How does a small protein grip a surface that is part greasy, part charged and part bare backbone? Hydrophobic side chains need covering, while every polar group cut off from water needs a new partner. This site on a bacterial acyl-CoA thioesterase poses that problem across a helix, a neighboring strand and a loop.

The target sequence is: MEKKSAEIIVSHRQVFPNDANPTGNMFGGRIMEIMDVTAGITAGRYASNAHHCVTASVETVQFNLPVHIGDTLKFVSQVVYTGHSSMVIRVIVQRFNRNTQLDETCTNAHLIFVAIDADEKPMPVPELDITSPEAKRAWEIGLKVREKSLKIKSMNESS

The starting design, a helical minibinder of 92 residues, is: MKYKLTRKEFRLAISIVAVAVDLAQEEEYKDKFKGVDINKVLEFAAEIIEEAKKDPEGEASKFLKKFEGATYDEKIELFKKFFAEKLEKLEN

Folding the sequences together gives this model.
């Protein structure tokens, strides 16, 4: 069984007035919506044999820097951990600082997706290739995110 | 089950969660959302979408039709009105 490399999905977006409050600050929820779209593309490309992939949870959301109308955002999305049918996807959102010519991380999160078959049941995803040191570090974080999410879910289920 | 929704329908659920996240930043609502798990809001949003599928003429369906057609600021106000009772539950 061949392991699958994690493709890095990159998308760019300008911040428009419709994305922001009256003071010109982009809504954090709006950033999260775009992160979910990007992560969904990533999940679908990774679990390409699935009927579709769905968002199971949104984890570790951090809004570290404000984002303003006219900023150019870069969304960097990658599967970092796989379970049997689940994928932990890290999304990093960066804004371009024209003075420094560098991308600055303004928001990040992990989203957990599940691959779904035509019978609306979870199905297997390919095993992730984690041979590089960076992939191993990302995988360890993704594992902890998944374990914490499962622990909280089991504690909250009463039925 | 939440897995019965399509990817498009889950994006709608995420849109509802997005509005809740931004509402939670307002001073009036910060304490109401204290301790609320974003993923419980996602599960609740998915349930509303499933309800709308079962009853296309029901209140959930009417809410979602208004929600999808609204500007982001209007979505925040629609969320407040529709989820007033549920916001109290999420706080507790």
């Amino acid at each position: 069984m061949e392991k699958k490399s994690a493709e890095i999905i990159v998308s760019h977006r300008q911040v428009f007035p419709n994305d922001a409050n009256p003071t010109g600050n982009m809504f954090g929820g709006r950033i999260m919506e775009i992160m979910d779209v990007t992560a969904g593309i990533t999940a679908g490309r990774y679990a390409s044999n699935a009927h579709h992939c769905v968002t199971a949870s949104v984890e570790t959301v951090q809004f570290n820097l404000p984002v303003h109308i006219g900023d150019t955002l870069k969304f960097v999305s990658q599967v970092v951990y796989t379970g049997h049918s689940s994928m932990v996807i890290r999304v990093i959102v960066q804004r371009f600082n024209r003075n420094t010519q560098l991308d600055e991380t303004c928001t990040n999160a992990h989203l957990i997706f599940v691959a779904i078959d035509a019978d609306e049941k979870p199905m297997p995803v390919p095993e992730l290739d984690i041979t590089s040191p960076e992939a191993k570090r990302a995988w360890e974080i993704g594992l902890k995110v998944r374990e914490k999410s499962l622990k909280i879910k089991s504690m909250n289920e009463s039925s | 089950m939440k897995y019965k929704l399509t990817r498009k329908e889950f994006r709608l659920a995420i849109s509802i969660v997005a509005v809740a996240v931004d509402l939670a930043q307002e001073e009036e609502y910060k304490d109401k959302f204290k301790g609320v798990d974003i993923n419980k809001v996602l599960e609740f949003a998915a349930e509303i979408i499933e309800e709308a599928k079962k009853d296309p003429e029901g209140e959930a369906s009417k809410f979602l039709k208004k929600f999808e057609g609204a500007t982001y600021d209007e979505k925040i106000e629609l969320f407040k009105k529709f989820f007033a009772e549920k916001l109290e539950k999420l706080e507790n």

Every structure and binding effect described here is a computational prediction, not a measurement. Mutations are always in the binder, and each variant is compared with its parent, the best design so far.

The starting design rests F10 on target V54 and I76 on target F27, while K32 has no lasting contact. Do F10Y, K32R and I76M together reduce affinity? No, predicted affinity increases, and this variant becomes the parent. Y10 and M76 keep the same partners, R32 stays off the interface, and binder L5 loses a backbone hydrogen bond to target H52. These contacts do not explain the gain or single out one mutation.

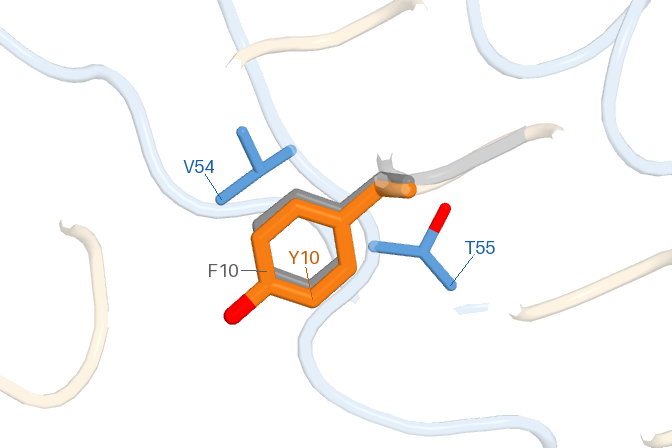
F10Y beside target V54 and T55, with the old side chain gray, the new one orange and target residues blue. The close-ups each come from a single predicted structure, whose polar contacts are dashed; the text goes by what most predictions agree on, which may be fewer bonds.

In the parent, I38 only grazes target V58, and Y72 lies against target F27. Does a variant with I38V and Y72F outperform it? No, it is predicted to bind far worse. V38 settles against V58, and F72 reaches target G29 and R30 as well as F27. Elsewhere, however, binder R7 loses its salt bridge to target D36 and its hydrogen bonds to D36 and T55. The added packing probably cannot repay that polar loss.

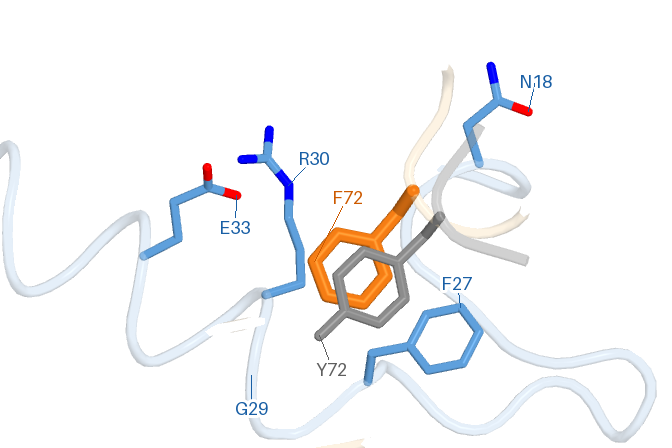
Y72F with target N18, F27, G29, R30 and E33.

Binder I14 lies against target E33 and D36, and Y72 against F27. Binder N39 rests on target S57 and hydrogen bonds to E59 and the backbone of V58. Do I14L, N39E and Y72R weaken the interaction? Yes, the prediction is much weaker, with no reliable binding arrangement. Charge is a plausible cause, since E39 would approach target E59 and R72 would approach target R30, but the mutations cannot be separated.

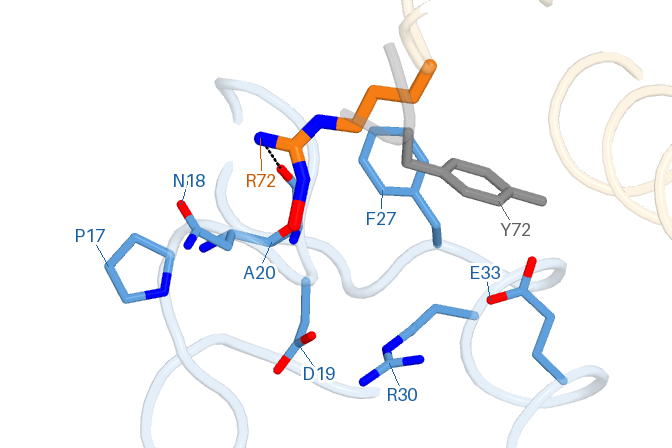
Y72R with target P17, N18, D19, A20, F27, R30 and E33.

Binder D22 touches target F27 and hydrogen bonds to the backbone of G28 and G29, while L42 skims target T55, A56 and S57. Are D22N and L42Q tolerated without loss of affinity? No, predicted affinity falls steeply, and the binder's placement becomes uncertain. Those glycines begin a helix, where exposed backbone NH groups welcome a carboxylate. Neutral asparagine may serve them less well, though L42Q could also contribute.

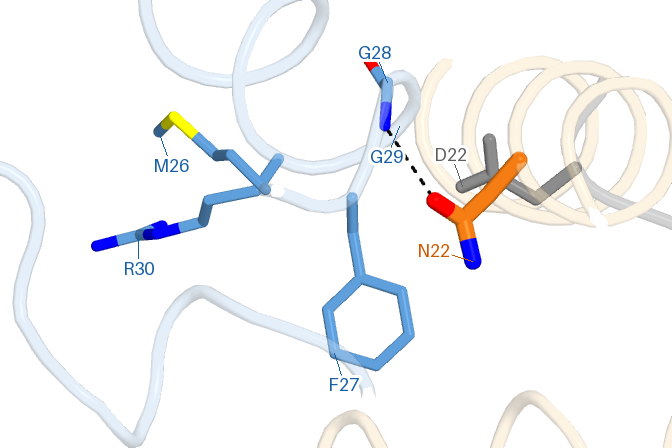
D22N with target M26, F27, G28, G29 and R30.

Neither D31 nor E91 of the binder keeps steady contact with the target. Do D31E and E91L reduce affinity? No, computed affinity rises, and both are carried into the new parent. The new side chains also stay clear of the target, so contacts offer no explanation. An effect on the binder's own helices is possible.

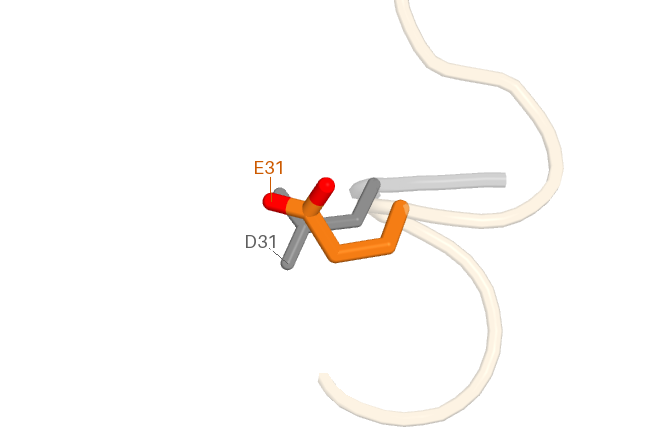
D31E, with no target residue near enough to be drawn.

Binder R11 brushes target D36 and V37, and Y72 still leans on target F27. Is it fair to say that R11T with Y72Q outperforms the parent? No, predicted performance is on par, and the parent stays. T11 still brushes D36, Q72 keeps the F27 contact, and binder V21 gains one with target G29. Position 72 apparently does not require an aromatic ring, at least alongside T11.

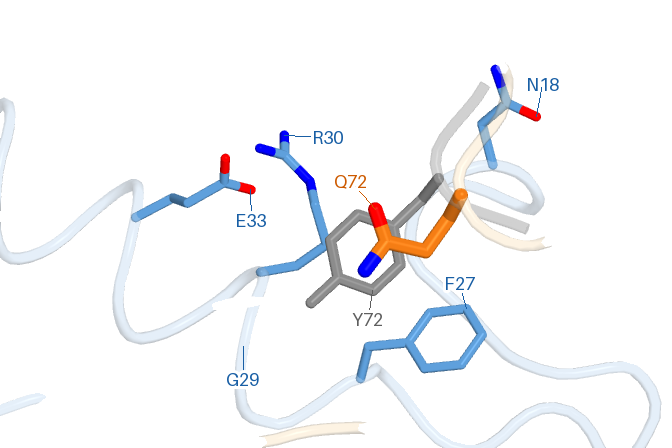
Y72Q with target N18, F27, G29, R30 and E33.

Binder K2 lightly touches target E120 and E157, S15 hydrogen bonds to target E33, and D22 holds the glycine backbone. Do K2E, S15A and D22N weaken the interaction? Yes, it is predicted to weaken greatly, and no dependable complex emerges. Alanine cannot make the serine's hydrogen bond, and E2 would bring negative charge toward acidic residues. The return of D22N adds to the suspicion that the carboxylate matters, without proving it.

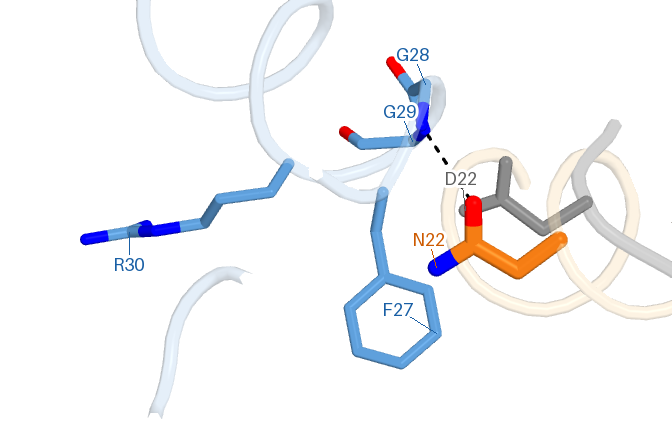
D22N with target F27, G28, G29 and R30.

The parent's Y3 nestles among target V54, V114, I116 and P122. Its I14 meets target E33, D36 and T55, and its N39 binds the strand from S57 to E59. Are Y3L, I14R and N39Q tolerated? Yes, predicted affinity is about unchanged, and the parent is kept. The binder sits differently, however: L3 has no lasting contact, R14 forms a salt bridge with target D36, and Q39 hydrogen bonds to target E33. New polar partners seem to offset the losses, which says little about how these mutations would suit the original arrangement.

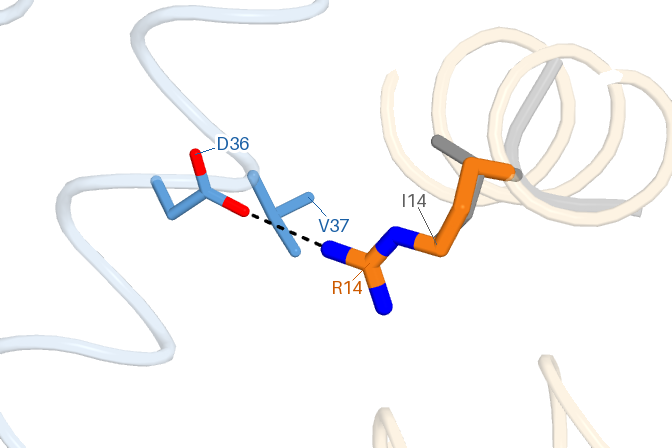
I14R with target D36 and V37, the old binder laid onto the new pose.

Binder A18 fits against target G29 and E33, while K2 and L42 make only glancing contacts. Do K2R, A18S and L42F reduce affinity? Yes, predicted affinity drops sharply, and the binder finds no well-defined position. Serine may put a hydroxyl where a small nonpolar group fits better, or phenylalanine may crowd the target strand.

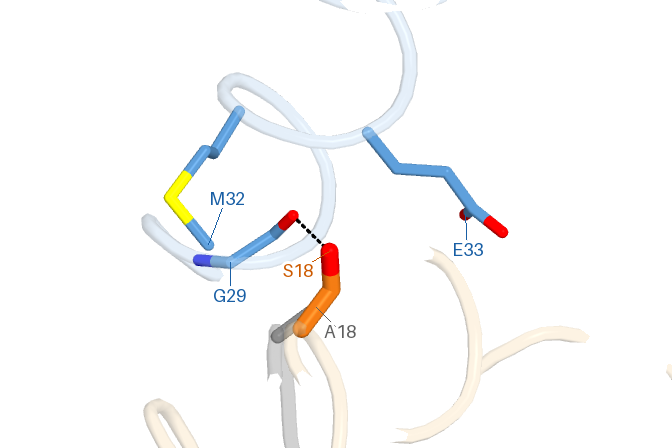
A18S with target G29, M32 and E33.

Binder R7 forms a salt bridge with target D36, hydrogen bonds to its backbone and to T55, and lies against F113. Binder V21 touches target M32. Does the variant with R7K and V21T outperform the parent? No, it is predicted to underperform. K7 is left resting on target H52, and although T21 still meets M32, binder V17 no longer does. Lysine keeps the charge but lacks arginine's broad guanidinium group, which can bond in several directions at once. That likely explains part of the decline.

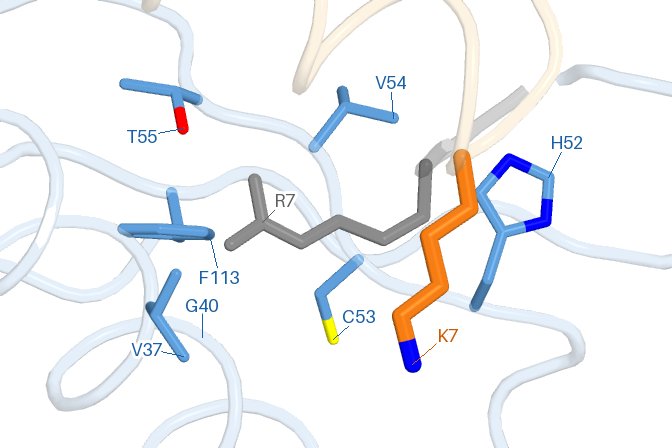
R7K with target V37, G40, H52, C53, V54, T55 and F113.

With R7 tied to target D36 and T55, and A18 close against target G29 and E33, do R7F and A18K weaken the interaction? Yes, modelled binding is far weaker, with no trustworthy placement. Phenylalanine offers neither charge nor side-chain hydrogen bonds, and lysine is probably too long for the alanine's space. Either could be enough.

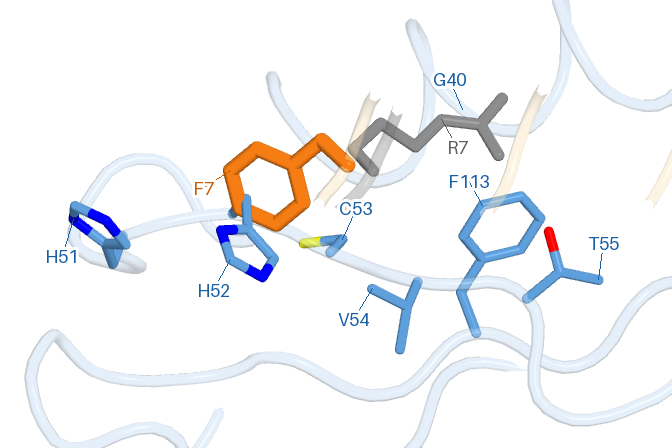
R7F with target G40, H51, H52, C53, V54, T55 and F113, the variant laid onto the earlier design's pose.

Binder A18 and D22 sit a helical turn apart, and both meet target G29. Are A18S and D22L tolerated? No, much of the predicted affinity is lost, and the complex is poorly defined. Leucine's side chain cannot accept hydrogen bonds from the glycine backbone, so it may leave those NH groups covered but unpaired. The serine's share remains unknown.

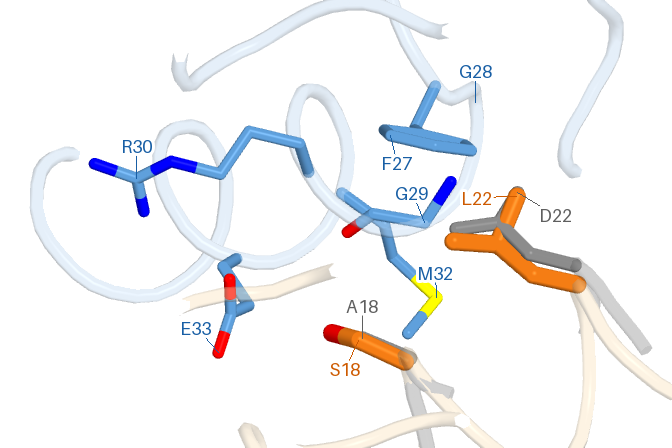
D22L and A18S with target F27, G28, G29, R30, M32 and E33, the variant laid onto the earlier design's pose.

Binder K4 just reaches target E120, and N39 hydrogen bonds to target V58 and E59. Do K4W and N39Q reduce affinity? Yes, the predicted decrease is large, and no convincing arrangement is found. Glutamine keeps the amide but extends it by a carbon, perhaps too far for this strand. That fits the earlier N39Q variant, which held level in a different pose, although the bulky W4 could also be responsible.

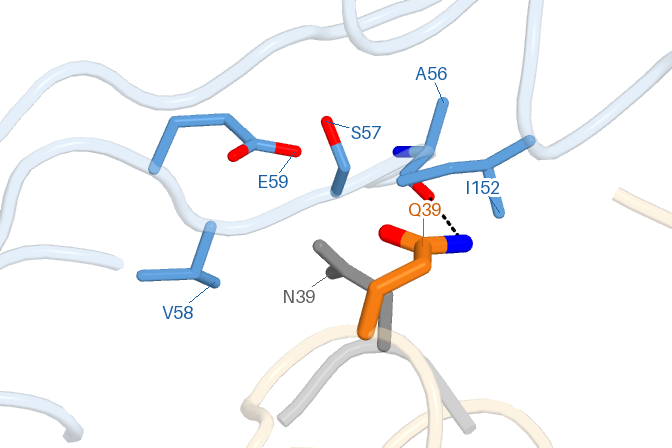
N39Q with target A56, S57, V58, E59 and I152.

The parent's Y10 rests on target V54, and its D73 hardly reaches target F27. Would Y10W with D73K outperform it? Yes, this variant is predicted to bind better and becomes the parent. W10 stays on V54, and K73 now lies against F27. Binder I38 gains target V61 and binder Y72 gains target E33, while binder Y3 leaves target V54, V114 and I116. A broader ring and lysine's long hydrocarbon stem may both improve hydrophobic coverage, though neither is tested alone.

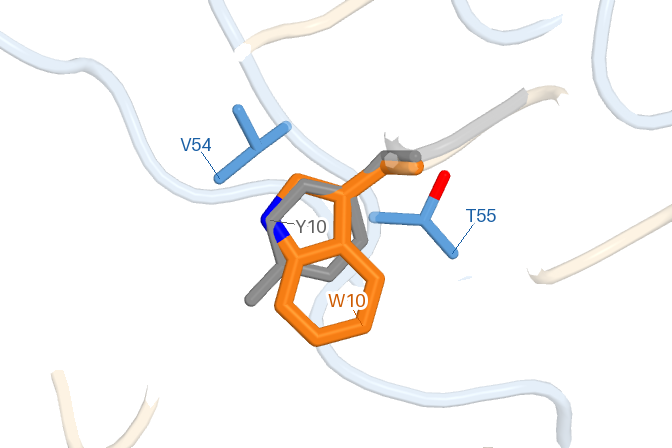
Y10W with target V54 and T55.

Binder T6 skirts target H52 and V54, and N39 retains its bonds to target V58 and E59. Do T6S and N39E weaken the interaction? Yes, it is predicted to weaken severely. S6 still skirts H52, but E39 gives up the strand and only grazes target I152. Despite some new packing elsewhere, binder R7 loses its bond to target T55, and binder A18 and I38 lose target E33 and V58. Glutamate's side chain cannot donate a hydrogen bond as asparagine's does and would be repelled by E59, making it the likelier cause.

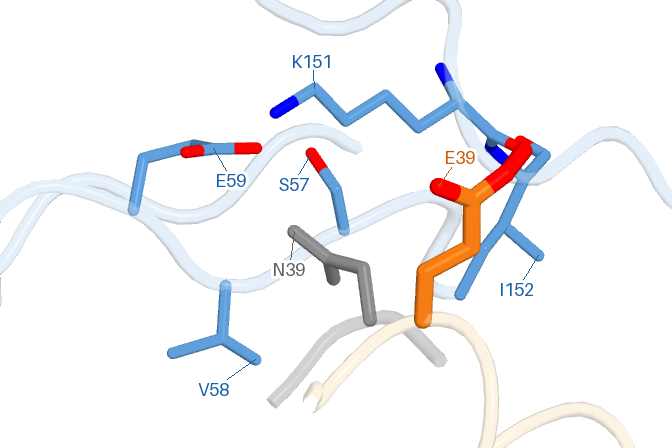
N39E with target S57, V58, E59, K151 and I152.

The best design therefore carries F10W, D31E, K32R, D73K, I76M and E91L. It is predicted to bind far better than the starting design, with a confidently modelled interface.

Its sequence is: MKYKLTRKEWRLAISIVAVAVDLAQEEEYKERFKGVDINKVLEFAAEIIEEAKKDPEGEASKFLKKFEGATYKEKMELFKKFFAEKLEKLLN

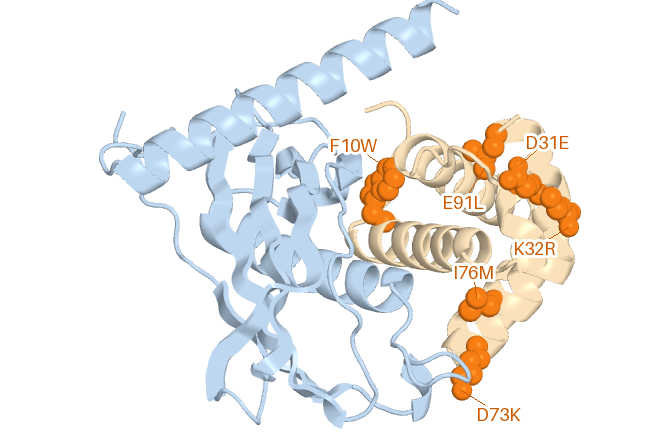
The final complex, with the target pale blue, the binder pale orange and side chains that differ from the start as orange spheres.

So what does this target want? Since mutations always came in groups, each preference is an inference. The predictions favor polar anchors of a particular shape: arginine at binder position 7 for target D36 and T55, aspartate at 22 for the G28 and G29 backbone, and asparagine at 39 for V58 and E59. Binder S15 adds a hydrogen bond to target E33.

Around these anchors, they favor a large aromatic at binder position 10 over target V54, a small alanine at 18 against G29, and branched hydrophobic residues at 14, 17 and 38 along the target's helix and strand. Target F27 is best covered by binder Y72, K73 and M76, with glutamine apparently acceptable at 72. The predictions disfavor removing the charge at 22, placing an acid at 39, enlarging 18, swapping R7 even for lysine, and gaining packing at the expense of the polar anchors.